# Designing a minibinder against a putative pre-16S rRNA nuclease

The target was a putative pre-16S rRNA nuclease from an Anaerolineae bacterium.

Target sequence: MQNQFPVEGRLMALDVGDRRVGVAVCDDMQLLATPVTVLTRRSRSEDAGRLGNIARERSVVGLVVGLPLHADGSESTQARLAARYGHRIGNDLDLPVVLWNEHGSTQEAAARLEQAGRRGTSPGLDAEAAAVILQDYLDAQRAEAVRV

Starting binder: SLIDQLQGQVDHYRQIAANPEEYPPDDPGVVRIKDMLFRKVARLREKYAGQPEALRKLDAMEAALN

A model of the two together, with the target as the first chain:
């Protein structure tokens, strides 16, 4: 159990791309992720300002940052950049951060994406992609809680 | 309400699915969204167990995702 990261209250997820950040937020019971918006990246300060407004408006208590790992689970350059961006935003907003493997850290999910042979999503679905990241995180935490 | 939030997301997915030229149904992003919505329906069925109106709405949402 990670006592440091909030297990209740609204979380905000970031799908960090080269030019855009997809944003999703969940309810305070951490049951349902909802897509919120897509931000075109600008300076770190401007991004933190806009993300901070969303976080304050929705009383966000933690950040979930998606890591676009390679299908074999190895760290990509994009994953390192996403982690750095997410941690910097977390510092600017004074919010705890968890990094989340977009494949859900299971061999089955990674194999499914590799067999599909596709990369990325349609650009118009960035907020939904952030919601997928957040929902996968929430579902994984619930599965672990039921196990214990 | 969580039911209303999920209904809005299902309605949006139906708009995506209605435009297969822009959003091919085998696009990995579209597939992941559909799978996520099925999981959300399942999650809310657990939360709203014993509440017939909520469950009827969830049934309709599940049918709309197919």
């Amino acid at each position: 159990m990670q006592n440091q990261f909030p297990v209740e209250g609204r979380l905000m997820a970031l799908d960090v791309g080269d030019r855009r950040v997809g944003v999703a937020v969940c309810d305070d019971m951490q049951l349902l992720a909802t897509p919120v918006t897509v931000l075109t990246r600008r300076s770190r300060s401007e991004d933190a300002g806009r993300l901070g407004n969303i976080a304050r408006e929705r009383s966000v208590v933690g950040l979930v940052v998606g890591l676009p790992l390679h299908a074999d689970g190895s760290e990509s350059t994009q994953a390192r950049l996403a982690a750095r961006y997410g941690h910097r935003i977390g510092n600017d907003l004074d919010l705890p951060v968890v990094l989340w493997n977009e494949h859900g850290s299971t061999q089955e999910a990674a194999a499914r994406l590799e067999q599909a042979g596709r990369r990325g999503t349609s650009p118009g679905l960035d907020a939904e992609a952030a919601a997928v990241i957040l929902q996968d995180y929430l579902d994984a935490q619930r599965a672990e809680a039921v196990r214990v | 309400s969580l039911i209303d939030q999920l209904q809005g997301q299902v309605d949006h997915y139906r708009q995506i699915a209605a435009n297969p030229e822009e959003y091919p149904p085998d696009d990995p992003g579209v597939v992941r969204i559909k799978d996520m919505l099925f999981r959300k329906v399942a999650r809310l069925r657990e939360k709203y167990a014993g509440q017939p109106e909520a469950l009827r709405k969830l049934d309709a949402m599940e049918a709309a995702l197919n």

All structures and binding outcomes here were computed by a model, and none was measured.

## 1. H12N

His12, in the binder's first helix, lay against target Glu128 and hydrogen-bonded to it. With asparagine there, predicted affinity was about the same, and the starting design remained the running best. Asn12 kept the hydrogen bond without the packing, which suggested that the ring's bulk added little.

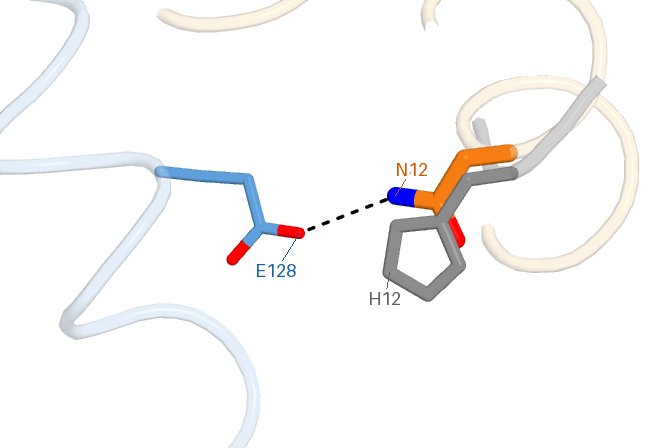
H12N beside target Glu128, with the old side chain gray, the new one orange and the target blue. These views use one predicted model apiece and draw its polar contacts as dashes; a bond that most other predictions lack is treated as absent in the text.

## 2. I33V

This change shortened Ile33 in the binder's second helix, where it touched target Leu125 and Glu128. The mutant was predicted to bind about as well and was not kept. Val33 retained only the Glu128 contact, and binder Gln5 lost its hydrogen bond to target Thr34. Neither lost contact appeared essential.

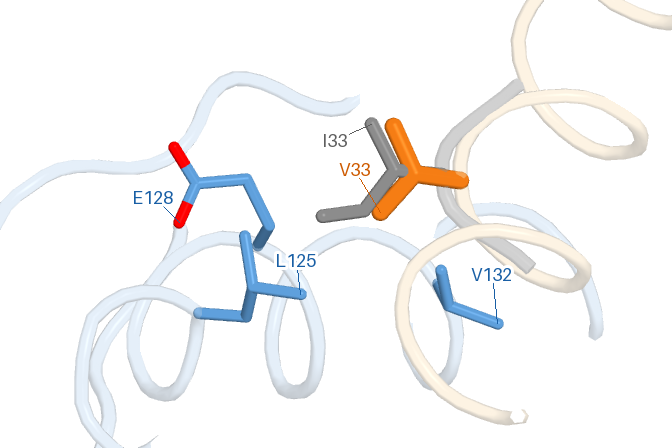
I33V with target Leu125, Glu128 and Val132.

## 3. Y23H

Histidine replaced Tyr23, a binder loop residue resting against target Ser122 and Leu125. The change was predicted to strengthen binding, and the mutant became the running best.

His23 kept both contacts and added target Pro123. Binder Glu22 also reached Pro123, while binder Asp27 hydrogen-bonded to the backbone of Ser122. The smaller ring may have let the two loops settle closer together.

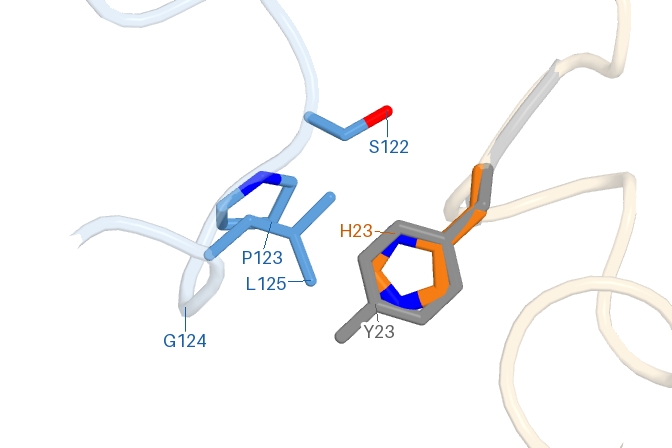
Y23H with target Ser122, Pro123, Gly124 and Leu125.

## 4. R39W

Arg39, in the binder's second helix, formed salt bridges with target Asp136 and Asp139. The tryptophan mutant was far less likely to bind, by the model, and was dropped. It could not be placed reliably on the target. A bulky, neutral ring was probably a poor substitute for a positive charge between two carboxylates.

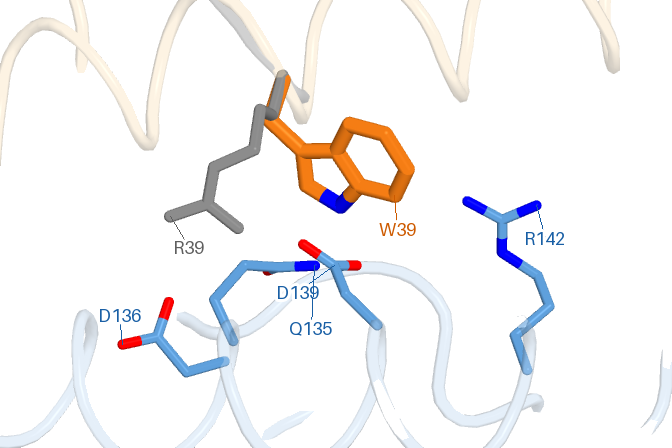
R39W laid onto the earlier design's pose, with target Gln135, Asp136, Asp139 and Arg142.

## 5. P24A

Binder Pro24, in the loop, only grazed target Ser122. Changing it to alanine was predicted to weaken binding, so proline stayed.

Ala24 had no lasting contact with the target. Binder Glu22 and His23 lost touch with target Pro123, and binder Asp27 lost a hydrogen bond to the backbone of target Thr121. Proline restricts the backbone, so it may have held its neighbors in position.

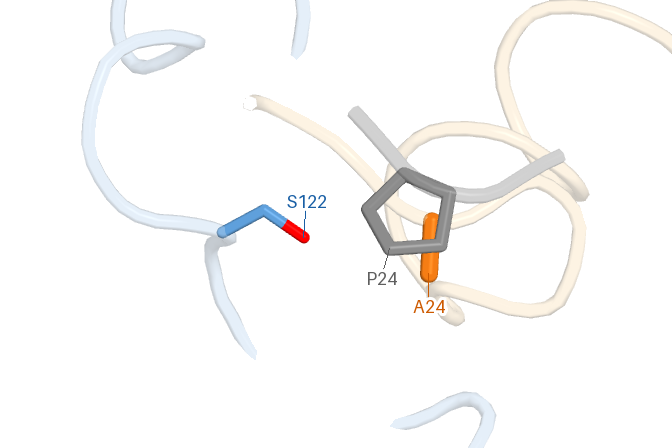
P24A beside target Ser122.

## 6. K34L

Leucine replaced Lys34, which sat in the binder's second helix without consistently touching the target. Predicted affinity was higher, and this mutant became the running best. Leu34 did not engage the target either, so contacts did not explain the gain. Leucine favors helices and might have steadied the binder's own fold.

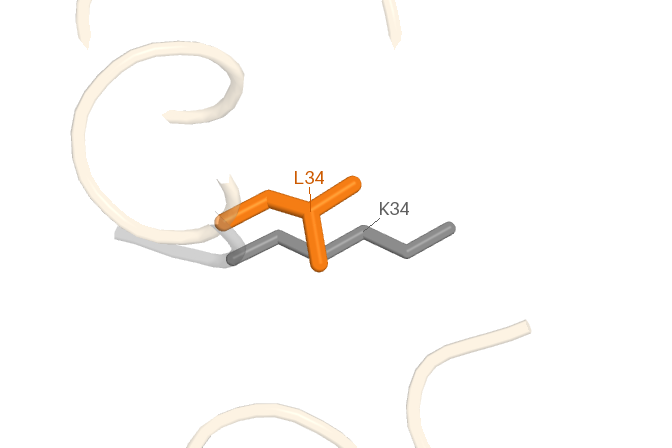
K34L, with no target residue near enough to draw.

## 7. Q9K

In the binder's first helix, Gln9 hydrogen-bonded to target Thr34 and the backbone of Ala33, and leaned on Pro35. With lysine there, the binder was predicted to bind far more weakly, and the change was discarded.

No dependable arrangement of the complex emerged. Glutamine's amide both donates and accepts hydrogen bonds, whereas lysine's amine only donates, which likely suited this target strand less well.

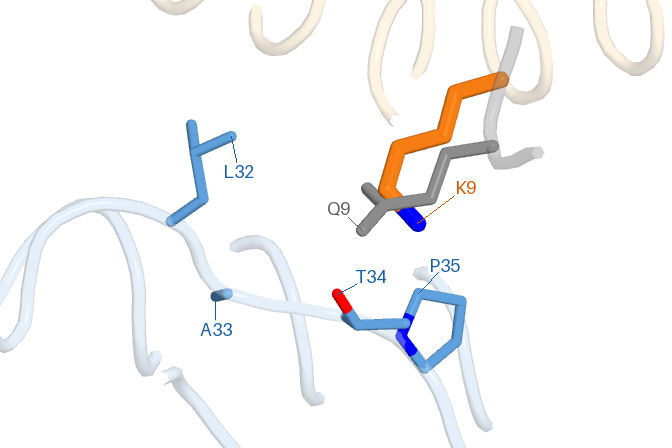
Q9K with target Leu32, Ala33, Thr34 and Pro35.

## 8. I16V, R39I and E46L

Three binder residues changed together. Ile16 in the first helix had touched target Leu125. In the second helix, Arg39 had paired with target Asp136 and Asp139, and Glu46 with target Arg142.

Predicted affinity was far lower, and the running best stood. The model could not settle on a binding position. Losing the salt bridges was a plausible cause, consistent with R39W, but no single change could be blamed.

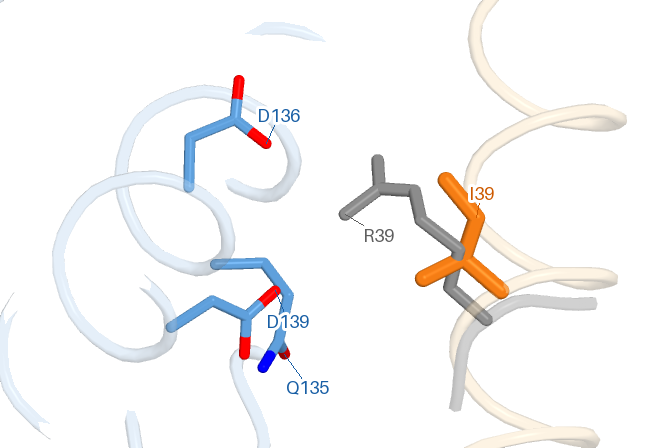
R39I with target Gln135, Asp136 and Asp139.

## 9. P24T

Binder Pro24, with its light touch on target Ser122, was next changed to threonine. The mutant was predicted to bind far worse and was set aside. Thr24 made no persistent target contact, which hardly accounted for so large a drop. As with alanine, the likely cost was the loop shape that proline imposed.

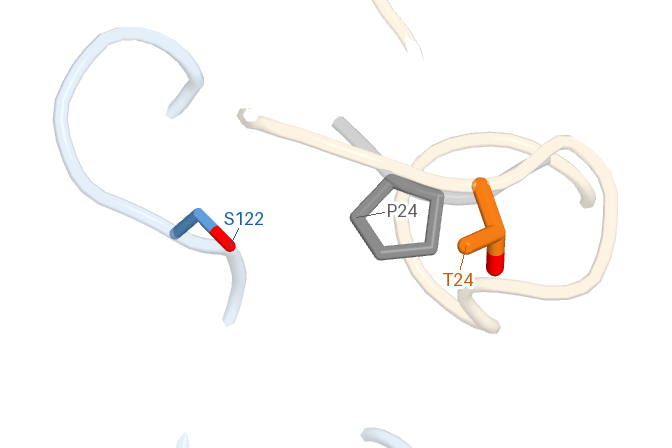
P24T beside target Ser122.

## 10. R32A, K40R and E46K

These changes all fell in the binder's second helix. Arg32 had touched target Leu113 and Val132. Lys40 had lain against target Leu32 and Gln135 and hydrogen-bonded to the Ala33 backbone, and Glu46 had paired with target Arg142.

Together they were predicted to weaken binding greatly, and none was kept. The modelled complex was too uncertain to give contacts. Lost packing at position 32, crowding at 40 or charge repulsion at 46 could each have contributed.

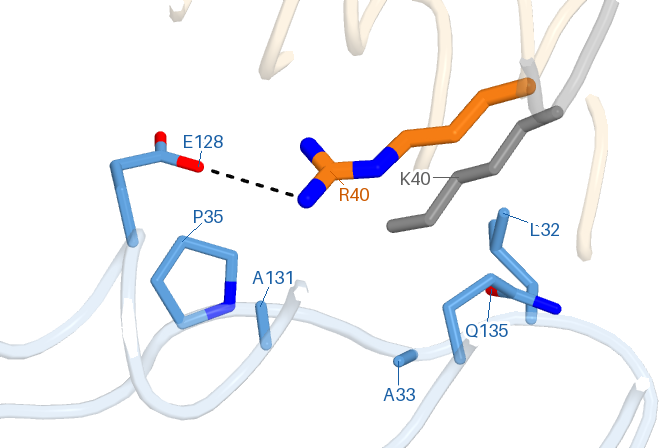
K40R with target Leu32, Ala33, Pro35, Glu128, Ala131 and Gln135.

## 11. R43I

Arg43, in the binder's second helix, pressed against target Arg142, bringing two positive charges together. The isoleucine mutant was predicted to bind more tightly and became the running best.

Ile43 contacted target Leu32, and binder Pro28 gained a contact with target Gly117. The change probably relieved repulsion while giving the target's leucine a hydrophobic partner.

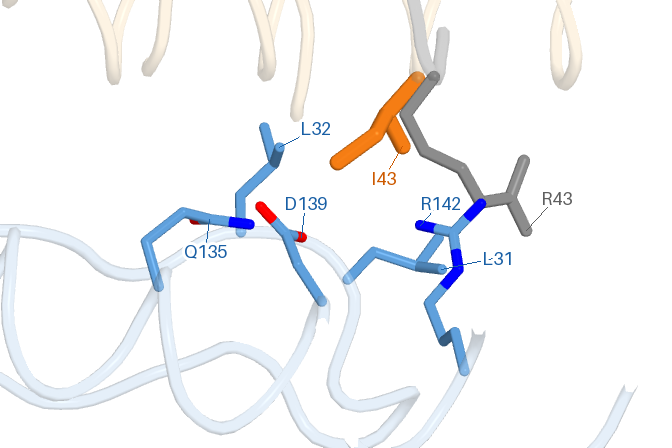
R43I with target Leu31, Leu32, Gln135, Asp139 and Arg142.

## 12. H23Y, I33V and K40Q

This mutant restored the binder's Tyr23, shortened Ile33 and replaced Lys40 with glutamine. His23 had hydrogen-bonded to target Ser122 and touched Leu125, while Ile33 had touched target Leu125 and Glu128. Lys40 had met target Leu32, Gln135 and the Ala33 backbone. The combination was more likely to bind, by the model, and all three changes entered the running best.

Gln40 kept the lysine's contacts and added a hydrogen bond to target Gln135. Tyr23 rested against target Ser122 and Leu125, and Val33 against Glu128. Among other shifts, binder Ile43 reached target Leu31, and binder Gln9 traded its hydrogen bond to target Thr34 for packing.

K40Q was a tempting explanation, since I33V had been neutral and histidine had earlier beaten tyrosine. However, those comparisons used other backgrounds, and K40Q was never tried alone.

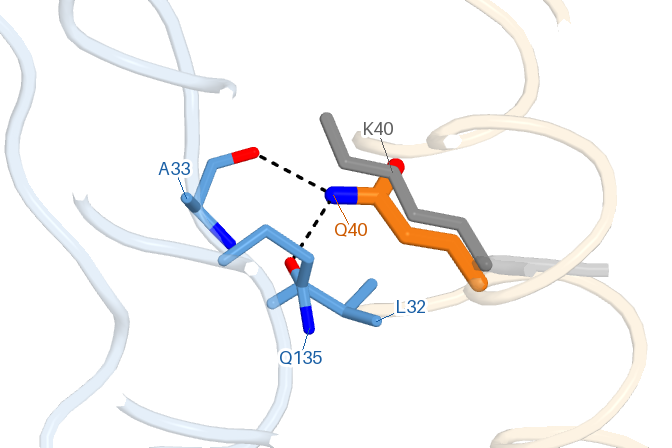
K40Q with target Leu32, Ala33 and Gln135.

## 13. R32K

Binder Arg32 now hydrogen-bonded to target Thr106 and lay against both Thr106 and Val132. Lysine left predicted affinity essentially unchanged, and arginine was retained. Lys32 touched only Val132, so the Thr106 contacts seemed dispensable.

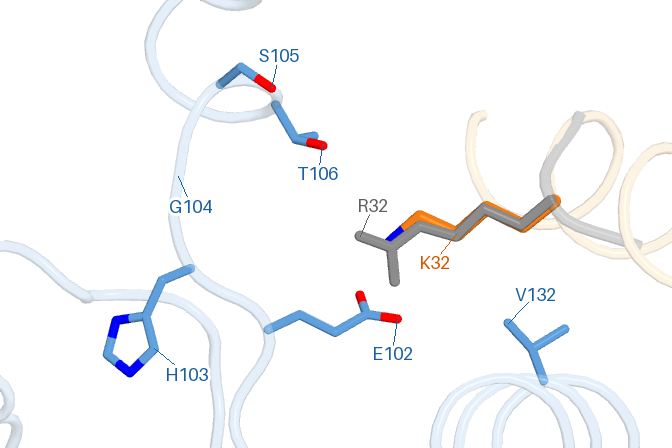
R32K with target Glu102 through Thr106, and Val132.

## 14. M36Q

Met36, in the binder's second helix, nestled against target Ala131, Val132 and Gln135. The glutamine mutant was predicted to bind worse and was not carried forward.

Gln36 still touched Val132 and Gln135, and hydrogen-bonded to the Val132 backbone, but it lost Ala131. Binder Ile43 also lost target Leu32. The new hydrogen bond apparently did not repay the cost of putting a polar amide on a largely nonpolar patch.

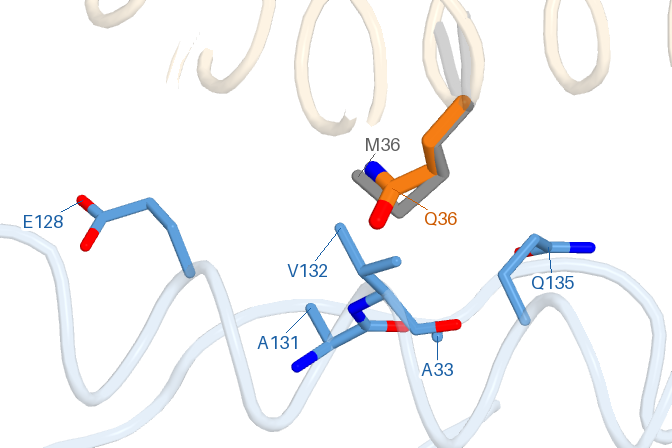
M36Q with target Ala33, Glu128, Ala131, Val132 and Gln135.

## 15. D27A, V33G and I43H

Before these changes, the binder's loop residue Asp27 hydrogen-bonded to the side chain and backbone of target Ser122. Binder Val33 touched target Glu128, and binder Ile43 touched target Leu31, Leu32 and Arg142. The mutant's predicted affinity was lower, leaving the running best in place.

The binder shifted on the target. Ala27 lost the Ser122 bonds, and Gly33 only brushed target Val132. His43 lost Leu32 but hydrogen-bonded to target Asp139 and Arg142, while binder Glu46 gained a salt bridge to Arg142. These gains may have been outweighed by lost contacts or by glycine loosening the helix, though the effects could not be separated.

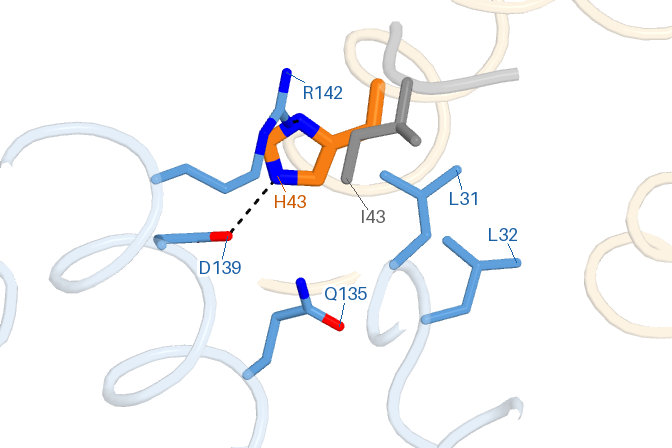
I43H with target Leu31, Leu32, Gln135, Asp139 and Arg142.

## 16. L2E

Leu2, at the start of the binder's first helix, sat against the target's Asp27 and Leu32. Glutamate there was predicted to weaken binding sharply, so leucine stayed. The model found no convincing placement for the mutant. The new carboxylate probably both repelled the aspartate and made a poor neighbor for the target's leucine.

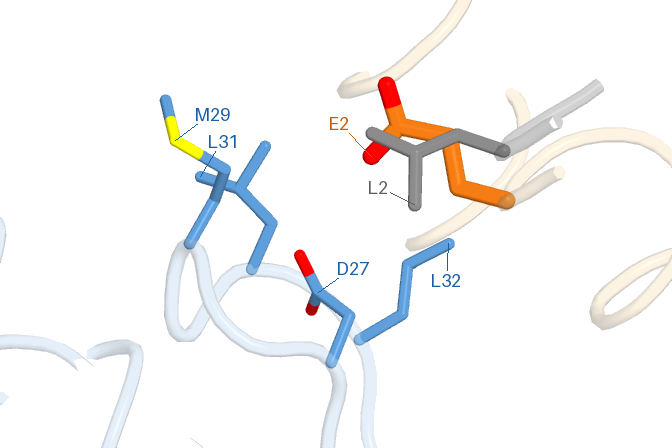
L2E with target Asp27, Met29, Leu31 and Leu32.

## 17. I16F

Phenylalanine replaced binder Ile16, which by now only skimmed target Leu125 and Glu128. The mutant was about as likely to bind, by the model, and was not adopted. Phe16 made fuller contact with Leu125, but extra packing there seemed to bring little.

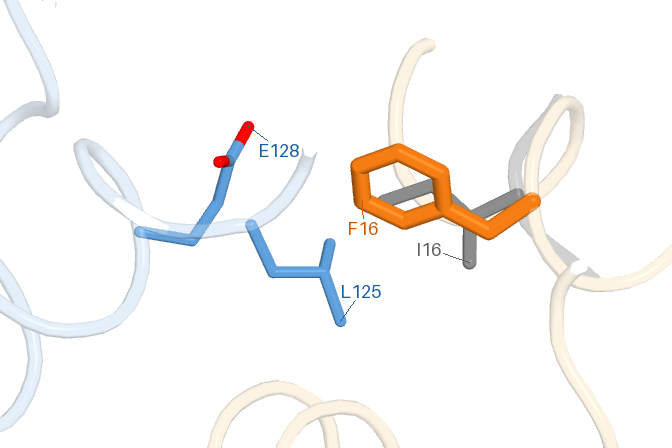
I16F with target Leu125 and Glu128.

## The resulting design

Mutant 12 was the best overall and was predicted to bind far better than the starting design. It carried I33V, K34L, K40Q and R43I, with position 23 back at tyrosine.

Final binder: SLIDQLQGQVDHYRQIAANPEEYPPDDPGVVRVLDMLFRQVAILREKYAGQPEALRKLDAMEAALN

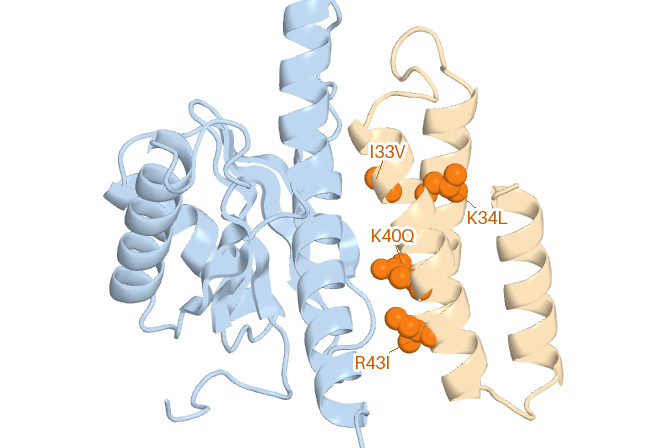
The final complex, with the target pale blue, the binder pale orange and side chains that differ from the start as orange spheres.

## What this target wanted from a binder

The predictions favored an interface carried mainly by the binder's second helix. Arg39 supplied a positive charge for target Asp136 and Asp139, Met36 a nonpolar chain for target Ala131 and Val132, and Ile43 a hydrophobic partner for target Leu31 and Leu32. From the first helix, hydrophobic Leu2 also covered target Leu32. The amides of binder Gln9 and Gln40 bonded to the target's Ala33 backbone, although the benefit of Gln40 was never isolated.

They also favored binder Pro24 and Leu34, perhaps for their effects on the binder's shape, and tolerated the single changes tried at positions 12, 16, 32 and 33. The things to avoid, by the model, were an acid at binder position 2, lysine at 9, a polar amide at 36, a positive charge at 43 beside target Arg142, and the loss of binder Pro24 or Arg39.